# Varying an antibody Fv against a DUF1653 domain-containing protein

The starting design was an antibody Fv that met its target, a DUF1653 domain-containing protein, mostly through its light chain. All structures and binding effects described here were predicted by a model, and none was observed in an experiment.

Target sequence: MTKDKHKININKKYKHFKGNEYLVLHLAKHSETEEDLVVYQALYGEKGIWVRPLSMFTEQVEVNGEIVSRFKEIED

Starting design: VH: QVQLVQSGAEVKKPGASVKVSCKASGYTFTDHDMHWVRQAPGQGLEWMGRIKPQNGDTKYAPRLQDRVTMTRDTSTSTVYMELSSLRSEDTAVYYCARAKYTSLDYWGQGTTVTVSS VL: DVVMTQSPLSLPVTLGQPASISCKSSQSLVNPPGEDYLNWFQQRPGQSPRRLIYEGYLYSSGVPDRFSGSGSGTDFTLKISRVEAEDVGVYYCMQSFQLPFTFGQGTRLEIK

Computed backbone of the complex, before any changes:
């Protein structure tokens, strides 16, 4: 698994700080750079499948004076 | 601590070329794209282009594409921007700026290039 | 290219009063997860630009909480709740949704 700072759980729901929810499907690696990537699916709209760097997915950001996760795991 | 240190001021004649360097420190050089932005005296900011230090891939502003070349040297963590066929309109401060994902989070101190006849 | 339009271009403000700067883009800057690729920079006299806000309203490290970003899609606002003397400078919005990155014209903030 990733370092403690970049931990995610496969097949768990995550909530973006703007409120939309996603299901994390897999961890993958970029074939050329070997960067860790998160494969995740929107739980709204057309239910698109997206990819972004693991470090960005697990990043903490400051919103309205509070430090929050970009994506936070939520209960099923 | 992220630091971007640029080469010193340059004075050039029209038709010449200038090559500005930007030395990065405080992070893994190949993890972040490097952008160049310039600012003419009393004017706003103009994006010039971007280089990926990992593989040297570049994208240039269409307006400058024929005259700008960006390169990098991973052994010295340094990016270079070269602008050829200089005109008086190229008089500006030239900045390097590091990308973090889709934003420019750290900027160099700027390099003044003066093109005068 | 995405056109970024700022208003006002000149903003004289009394010390301690609020300030508000508008930025409009010619197309939506929202990605599918709902993140807005809009950045705000401050350039103090004689200095390099400094990022204040990214993704519409996320704070850069060390930015005072009197600055705030709002808006989404094509319409964005930077607010300063109480202008201080150190806030003098030019403020730029920049879209980073697509290359080439493009900037607004700048808003010059001055204490009157």
């Amino acid at each position: 698994m990733t370092k403690d700072k970049h931990k995610i759980n496969i097949n768990k729901k995550y909530k973006h700080f703007k409120g939309n929810e996603y299901l994390v499907l897999h961890l993958a690696k970029h074939s050329e750079t070997e960067e860790d990537l998160v494969v995740y699916q929107a739980l709204y709209g057309e239910k698109g499948i997206w990819v972004r760097p693991l470090s960005m997915f697990t990043e903490q950001v400051e919103v309205n004076g509070e430090i929050v996760s970009r994506f936070k795991e939520i209960e099923d | 601590q992220v630091q971007l240190v640029q080469s010193g001021a340059e004075v050039k004649k029209p038709g010449a070329s200038v090559k500005v360097s930007c030395k990065a420190s405080g992070y893994t050089f190949t993890d972040h794209d490097m952008h160049w932005v310039r600012q003419a005296p009393g004017q706003g900011l103009e994006w010039m282009g971007r280089i990926k230090p990992q593989n040297g891939d570049t994208k240039y502003a269409p307006r400058l594409q024929d005259r700008v070349t960006m390169t990098r040297d991973t052994s010295t963590s340094t990016v270079y921007m070269e602008l050829s066929s200089l005109r008086s309109e190229d008089t500006a401060v030239y900045y390097c700026a590091r990308a973090k994902y889709t934003s420019l989070d750290y900027w160099g101190q700027g390099t003044t290039v003066t093109v005068s006849s | 290219d995405v056109v970024m339009t700022q208003s006002p271009l000149s903003l004289p403000v009394t010390l301690g009063q609020p300030a508000s700067i508008s930025c409009k883009s010619s197309q939506s800057l929202v990605n599918p997860p709902g993140e807005d690729y809009l950045n705000w920079f401050q350039q103090r006299p004689g200095q390099s630009p400094r990022r204040l806000i990214y993704e519409g309203y996320l704070y850069s490290s060390g930015v005072p909480d009197r600055f705030s970003g709002s808006g989404s899609g094509t319409d964005f606002t930077l607010k300063i709740s109480r202008v201080e003397a150190e806030d003098v400078g030019v403020y730029y919005c920049m879209q980073s949704f697509q290359l080439p990155f493009t900037f607004g014209q700048g808003t010059r903030l001055e204490i009157k």

Residues are numbered sequentially along each chain, and the binder's are marked VH or VL. In CDR-L1, VL Glu35 formed salt bridges with target Arg52 and Arg70, while VL Asp36 paired with target Lys18. CDR-L2 also engaged target Arg70 and covered a hydrophobic patch of target Phe17, Val61 and Val63. The heavy chain reached target Thr33 with CDR-H2 and the stretch from target Pro53 to Glu59 with CDR-H3.

## 1. VL Y54K + L58M

The first variant, VL Y54K + L58M, was predicted to bind worse than the starting design. VL Leu58 had rested against target Phe17 and Val61, while the framework residue VL Tyr54 grazed target Glu59, Val61 and Arg70. Lysine may have been unwelcome near that arginine, but the variant could not be placed reliably, and either substitution could have been responsible.

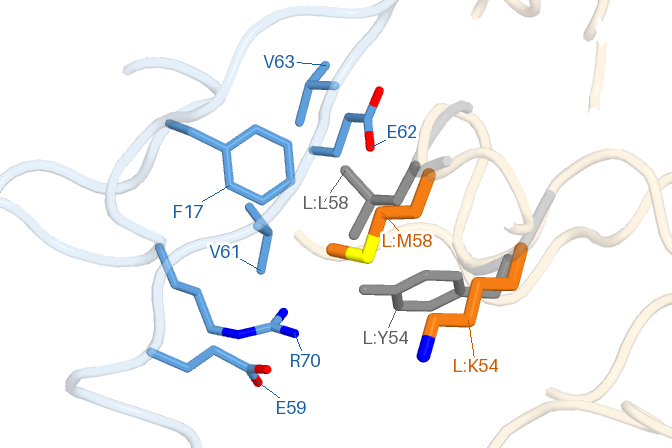
VL Y54K + L58M near target Phe17, Glu59, Val61 and Arg70, with old side chains in gray, new ones in orange and target residues in blue. These views use one predicted model apiece and draw its polar contacts as dashes; a bond that most other predictions lack is treated as absent in the text.

## 2. VH Y101F + VL E35D

Combining VH Y101F + VL E35D lowered predicted affinity. VH Tyr101 had hydrogen-bonded to target Ser55 and the backbone of Met56, and VL Glu35 had held target His16 alongside the two arginines. Phenylalanine lacks the hydroxyl, and aspartate keeps the charge but shortens its reach. Either loss might have mattered, though the new contacts were uncertain.

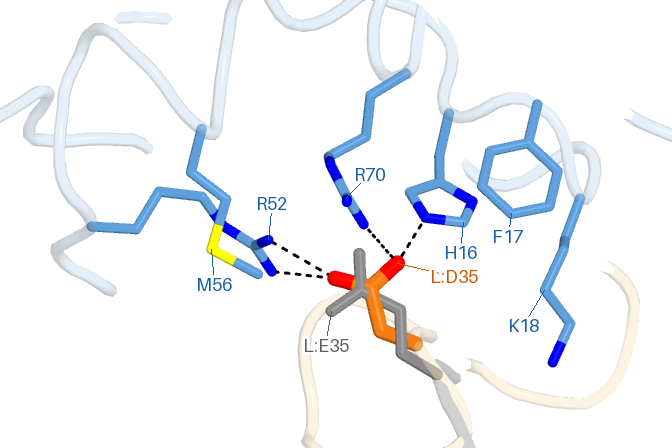
VL E35D with target His16, Arg52 and Arg70.

## 3. VL L58Y

With VL L58Y in CDR-L2, the modelled interaction got weaker. No dependable structure emerged, but a broad tyrosine ring with a polar tip plausibly fitted target Phe17 and Val61 less well than the compact leucine had.

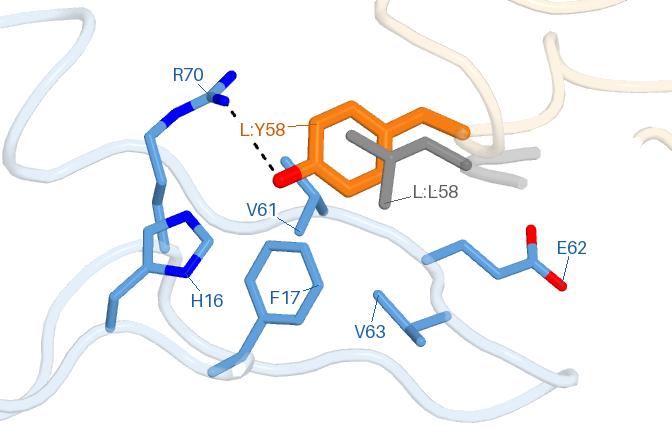
VL L58Y beside target Phe17, Val61 and Val63.

## 4. VL N31W

The CDR-L1 substitution VL N31W made the design less likely to bind, by the model. The asparagine had only brushed target Arg52, yet a light contact need not mean spare room. Tryptophan may have crowded the loop, although its position remained unresolved.

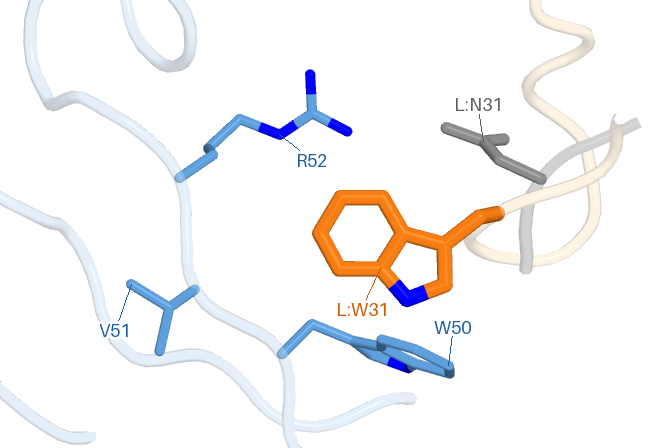
VL N31W near target Trp50, Val51 and Arg52.

## 5. VL G34R + Y57L

Predicted binding was weaker for VL G34R + Y57L. The backbone of VL Gly34 had hydrogen-bonded to target Lys18, and VL Tyr57 had lain against target Phe17, Lys18 and Val63. Arginine could have repelled that lysine, but this paired change yielded no trustworthy geometry and isolated neither substitution.

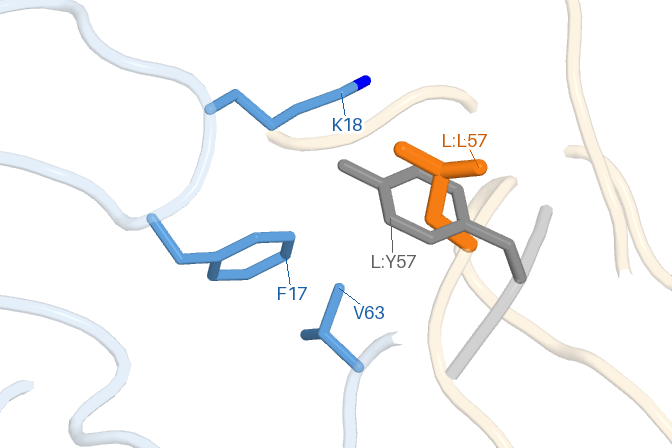
VL Y57L with target Phe17, Lys18 and Val63.

## 6. VL P32L

VL P32L was predicted to bind worse. The CDR-L1 proline had leaned on target Trp50 while its backbone hydrogen-bonded to target Tyr44. Leucine's contacts could not be established. Since it is also hydrophobic, the loss may have concerned proline's shape or its restraint on the backbone.

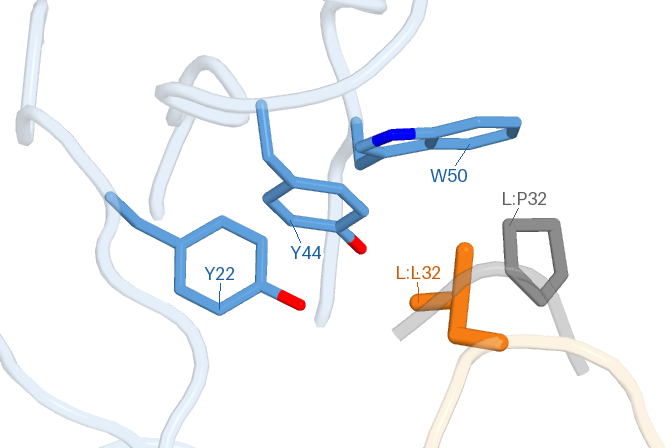
VL P32L laid onto the earlier design's pose, near target Tyr22, Tyr44 and Trp50.

## 7. VL G34E

Predicted affinity was about the same with VL G34E. Glutamate kept the backbone bond to target Lys18, touched target His16, Asn20 and Tyr22, and hydrogen-bonded to the latter two. Nearby, VL Pro33 traded its backbone bond to target Tyr22 for packing, and VL Pro32 lost its bond to target Tyr44. Gains and losses apparently cancelled, and the substitution was not kept.

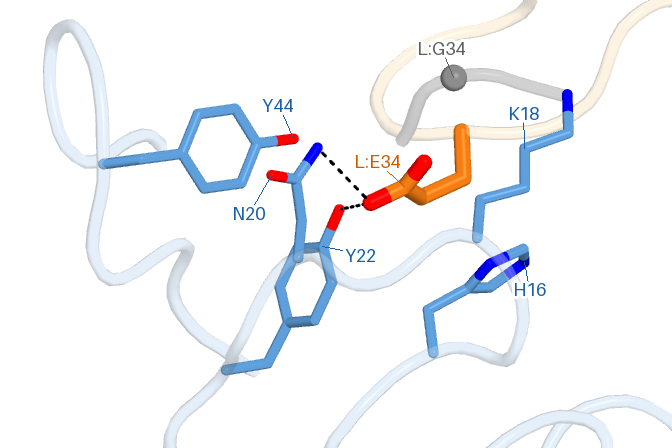
VL G34E among target His16, Lys18, Asn20, Tyr22 and Tyr44.

## 8. VH K100L + VL Y54A

The modelled interaction weakened with VH K100L + VL Y54A. Leucine could not preserve the salt bridge from VH Lys100 in CDR-H3 to target Glu59, and alanine removed the VL Tyr54 ring near the same glutamate. Both were plausible costs, but the model settled on no clear arrangement.

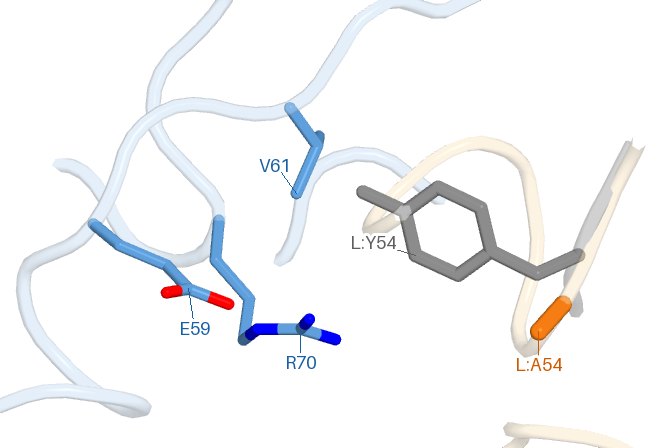
VL Y54A near target Glu59, Val61 and Arg70.

## 9. VH Q54H + Y101M

By the model, VH Q54H + Y101M was less likely to bind, leaving the starting design as the best so far. VH Gln54 had contacted target Thr33, and VH Tyr101 had covered target Pro53 and Met56. Methionine offers neither a flat ring nor a hydroxyl, but its share of the result was unknown, as were the new contacts.

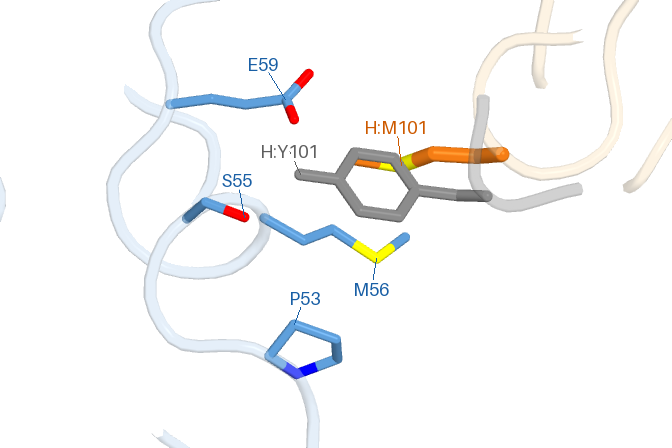
VH Y101M with target Pro53, Ser55 and Met56.

## 10. VL Y57E

VL Y57E raised predicted affinity and became the best design so far. This CDR-L2 position gave up packing against target Phe17, Lys18 and Val63 and formed a salt bridge with that lysine. The benefit could have come from the complementary charge, from removing a bulky ring, or from both.

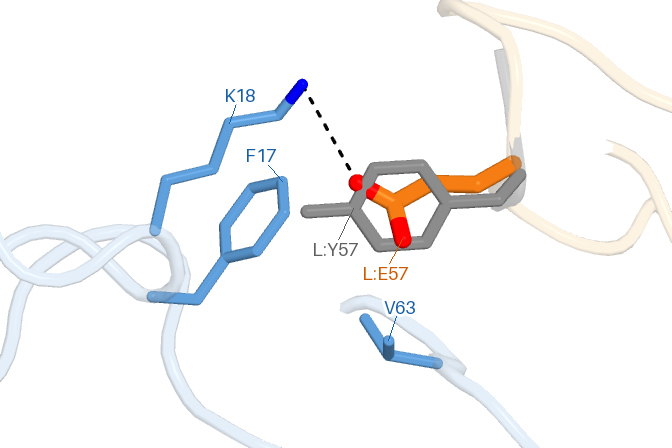
VL Y57E beside target Phe17, Lys18 and Val63.

## 11. VL Y54N

Added to the design carrying VL Glu57, VL Y54N weakened predicted binding. Tyrosine had only skimmed target Glu59 and Val61, and asparagine made no lasting target contact. So small a difference explained little, though the framework ring may have supported neighbouring loops.

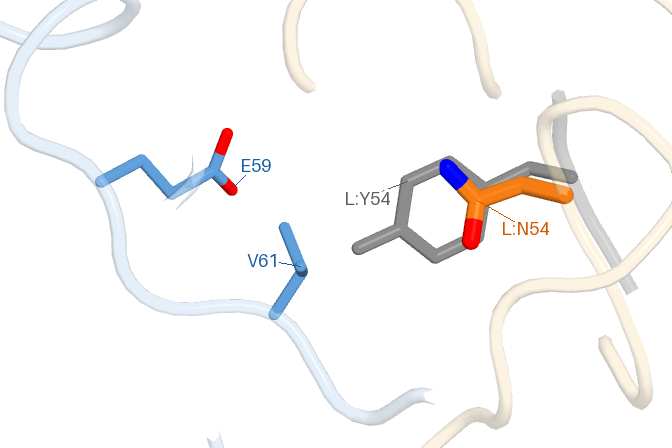
VL Y54N near target Glu59 and Val61.

## 12. VL E55I

The variant VL E55I was predicted to bind far worse. The CDR-L2 glutamate had formed a salt bridge with target Arg70, which nonpolar isoleucine cannot do. Although the new complex was too uncertain to inspect, the large drop suggested that this charge pair was an important anchor.

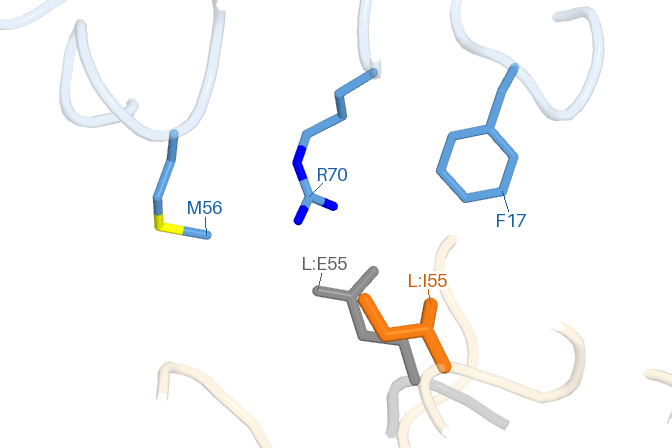
VL E55I with target Phe17, Met56 and Arg70.

## 13. VL E57L

VL E57L left predicted binding essentially unchanged, so glutamate stayed. Leucine exchanged the salt bridge to target Lys18 for hydrophobic contact with target Phe17 and Val63. The site thus seemed to accept either chemistry, perhaps preferring something smaller than tyrosine. This also cast suspicion on VL G34R in variant 5.

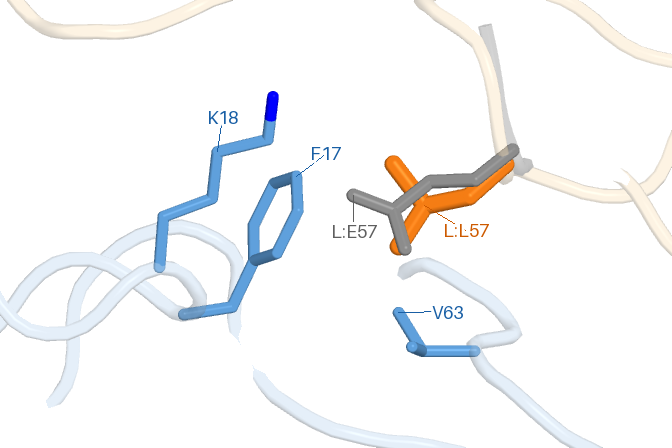
VL E57L beside target Phe17, Lys18 and Val63.

## 14. VL P33H

With VL P33H, the modelled interaction got far stronger, and the substitution was carried forward. Proline had offered a backbone hydrogen bond to target Tyr22. Histidine nestled among target His16, Tyr22, Tyr40, Trp50 and Phe71 and hydrogen-bonded to that Tyr40. A flat ring with polar nitrogens appeared to suit this aromatic pocket well enough to outweigh two losses at target Lys18: the backbone bond from VL Gly34 and the salt bridge from VL Asp36.

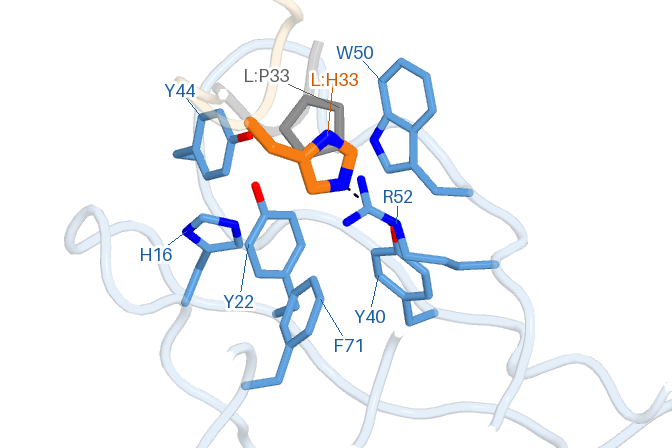
VL P33H among target His16, Tyr22, Tyr40, Trp50 and Phe71.

## 15. VH Q54H + A99L

Predicted affinity was higher with VH Q54H + A99L, and both substitutions joined the best design so far. Histidine met target Thr33 as glutamine had, while VH position 99 in CDR-H3 had no persistent target contact before or after. Elsewhere, VL His33 gained contact with target Arg52, and VH Tyr101 lost its bond to the target Met56 backbone. These shifts did not clearly explain the gain, and neither substitution could be credited alone.

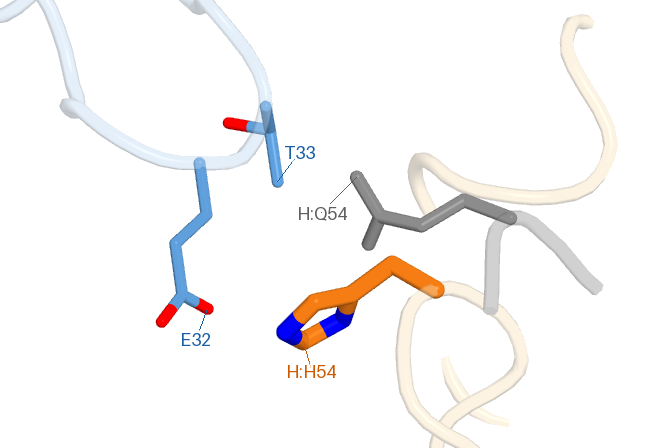
VH Q54H near target Glu32 and Thr33.

## 16. VL Y59H

VL Y59H was about as likely to bind, by the model, and was not retained. Both rings lay against target Glu62, and the hydrogen bond to it survived, as might be expected for one joining two backbones. VL Leu58 lost a contact with target Val63, and VL Asp65 came near the like-charged target Glu62, without evident net cost.

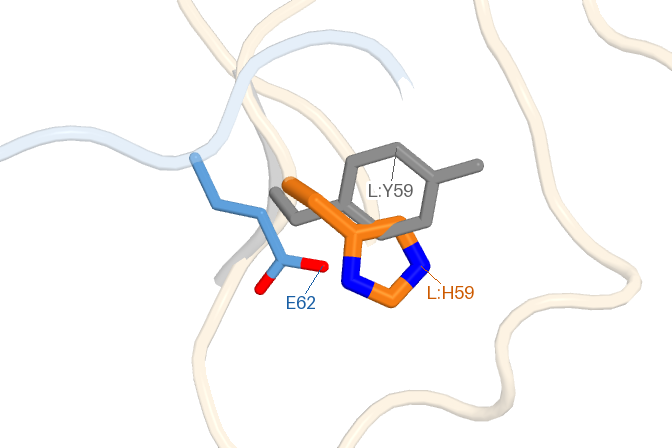
VL Y59H beside target Glu62.

## 17. VH Y101H

The modelled interaction held roughly steady with VH Y101H, and tyrosine remained. Histidine kept contact with target Met56 but lost target Pro53 and the hydrogen bond to Ser55, while VL His33 lost contact with target Arg52. Those interactions therefore seemed dispensable here, at least with a ring still against the methionine.

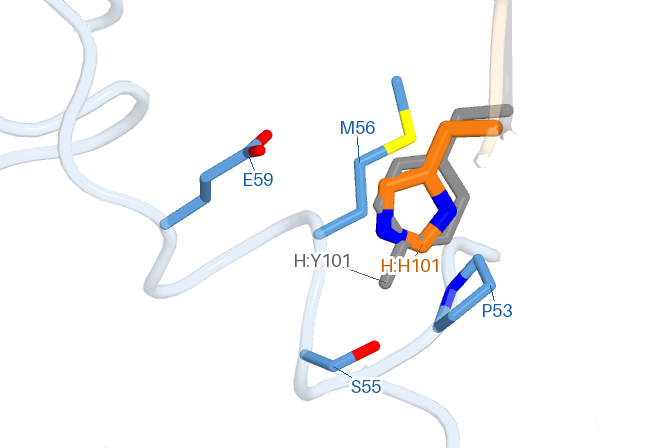
VH Y101H with target Pro53, Ser55 and Met56.

## 18. VL P32G + G34Y

For VL P32G + G34Y, predicted affinity was lower. Glycine kept the backbone bond to target Tyr44 but lost proline's packing against target Trp50. VL Gly34 had grazed target Lys18, and tyrosine added only glancing contacts with target Asn20 and Tyr44. Lost packing or altered loop flexibility could have contributed, but the two substitutions were not separated.

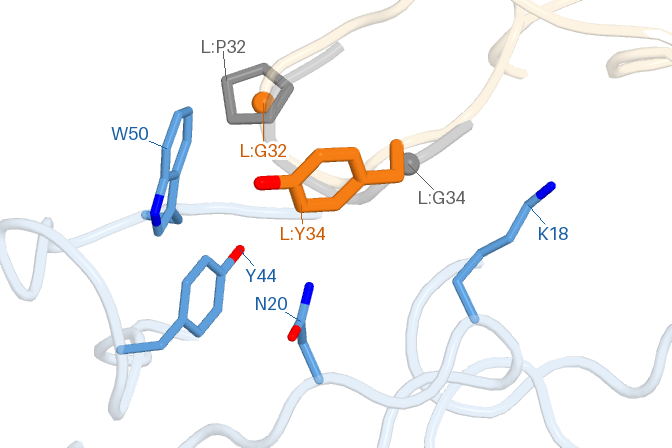
VL P32G + G34Y near target Lys18, Asn20, Tyr44 and Trp50.

## What the target wants from a binder

The best design overall was variant 15, carrying VH Q54H + A99L and VL P33H + Y57E. It was predicted to bind far better than the start, and its interface was modelled with confidence.

Final design: VH: QVQLVQSGAEVKKPGASVKVSCKASGYTFTDHDMHWVRQAPGQGLEWMGRIKPHNGDTKYAPRLQDRVTMTRDTSTSTVYMELSSLRSEDTAVYYCARLKYTSLDYWGQGTTVTVSS VL: DVVMTQSPLSLPVTLGQPASISCKSSQSLVNPHGEDYLNWFQQRPGQSPRRLIYEGELYSSGVPDRFSGSGSGTDFTLKISRVEAEDVGVYYCMQSFQLPFTFGQGTRLEIK

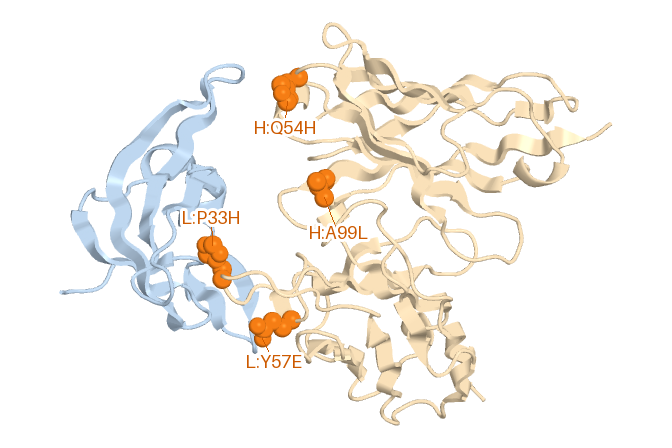
The whole final complex, with the target in pale blue, the binder in pale orange and side chains that differ from the start as orange spheres.

Above all, the predictions favored histidine at VL 33, filling the target's aromatic pocket and hydrogen-bonding to its Tyr40, and glutamate at VL 55, facing target Arg70. VL Glu35 extended that charge network to target Arg52, though it was never varied alone. Compact nonpolar side chains were preferred nearby: VL Pro32 against target Trp50, and VL Leu58 on the patch around target Phe17.

Other positions allowed a choice. Glutamate or leucine served at VL 57, and tyrosine or histidine at VL 59 and VH 101. VH His54 and VH Leu99 were favored as a pair.

The predictions argued against replacing VL Glu55 with a hydrophobic residue, giving up VL Pro32 or the framework VL Tyr54, and placing large aromatic rings at VL 31, 57 or 58.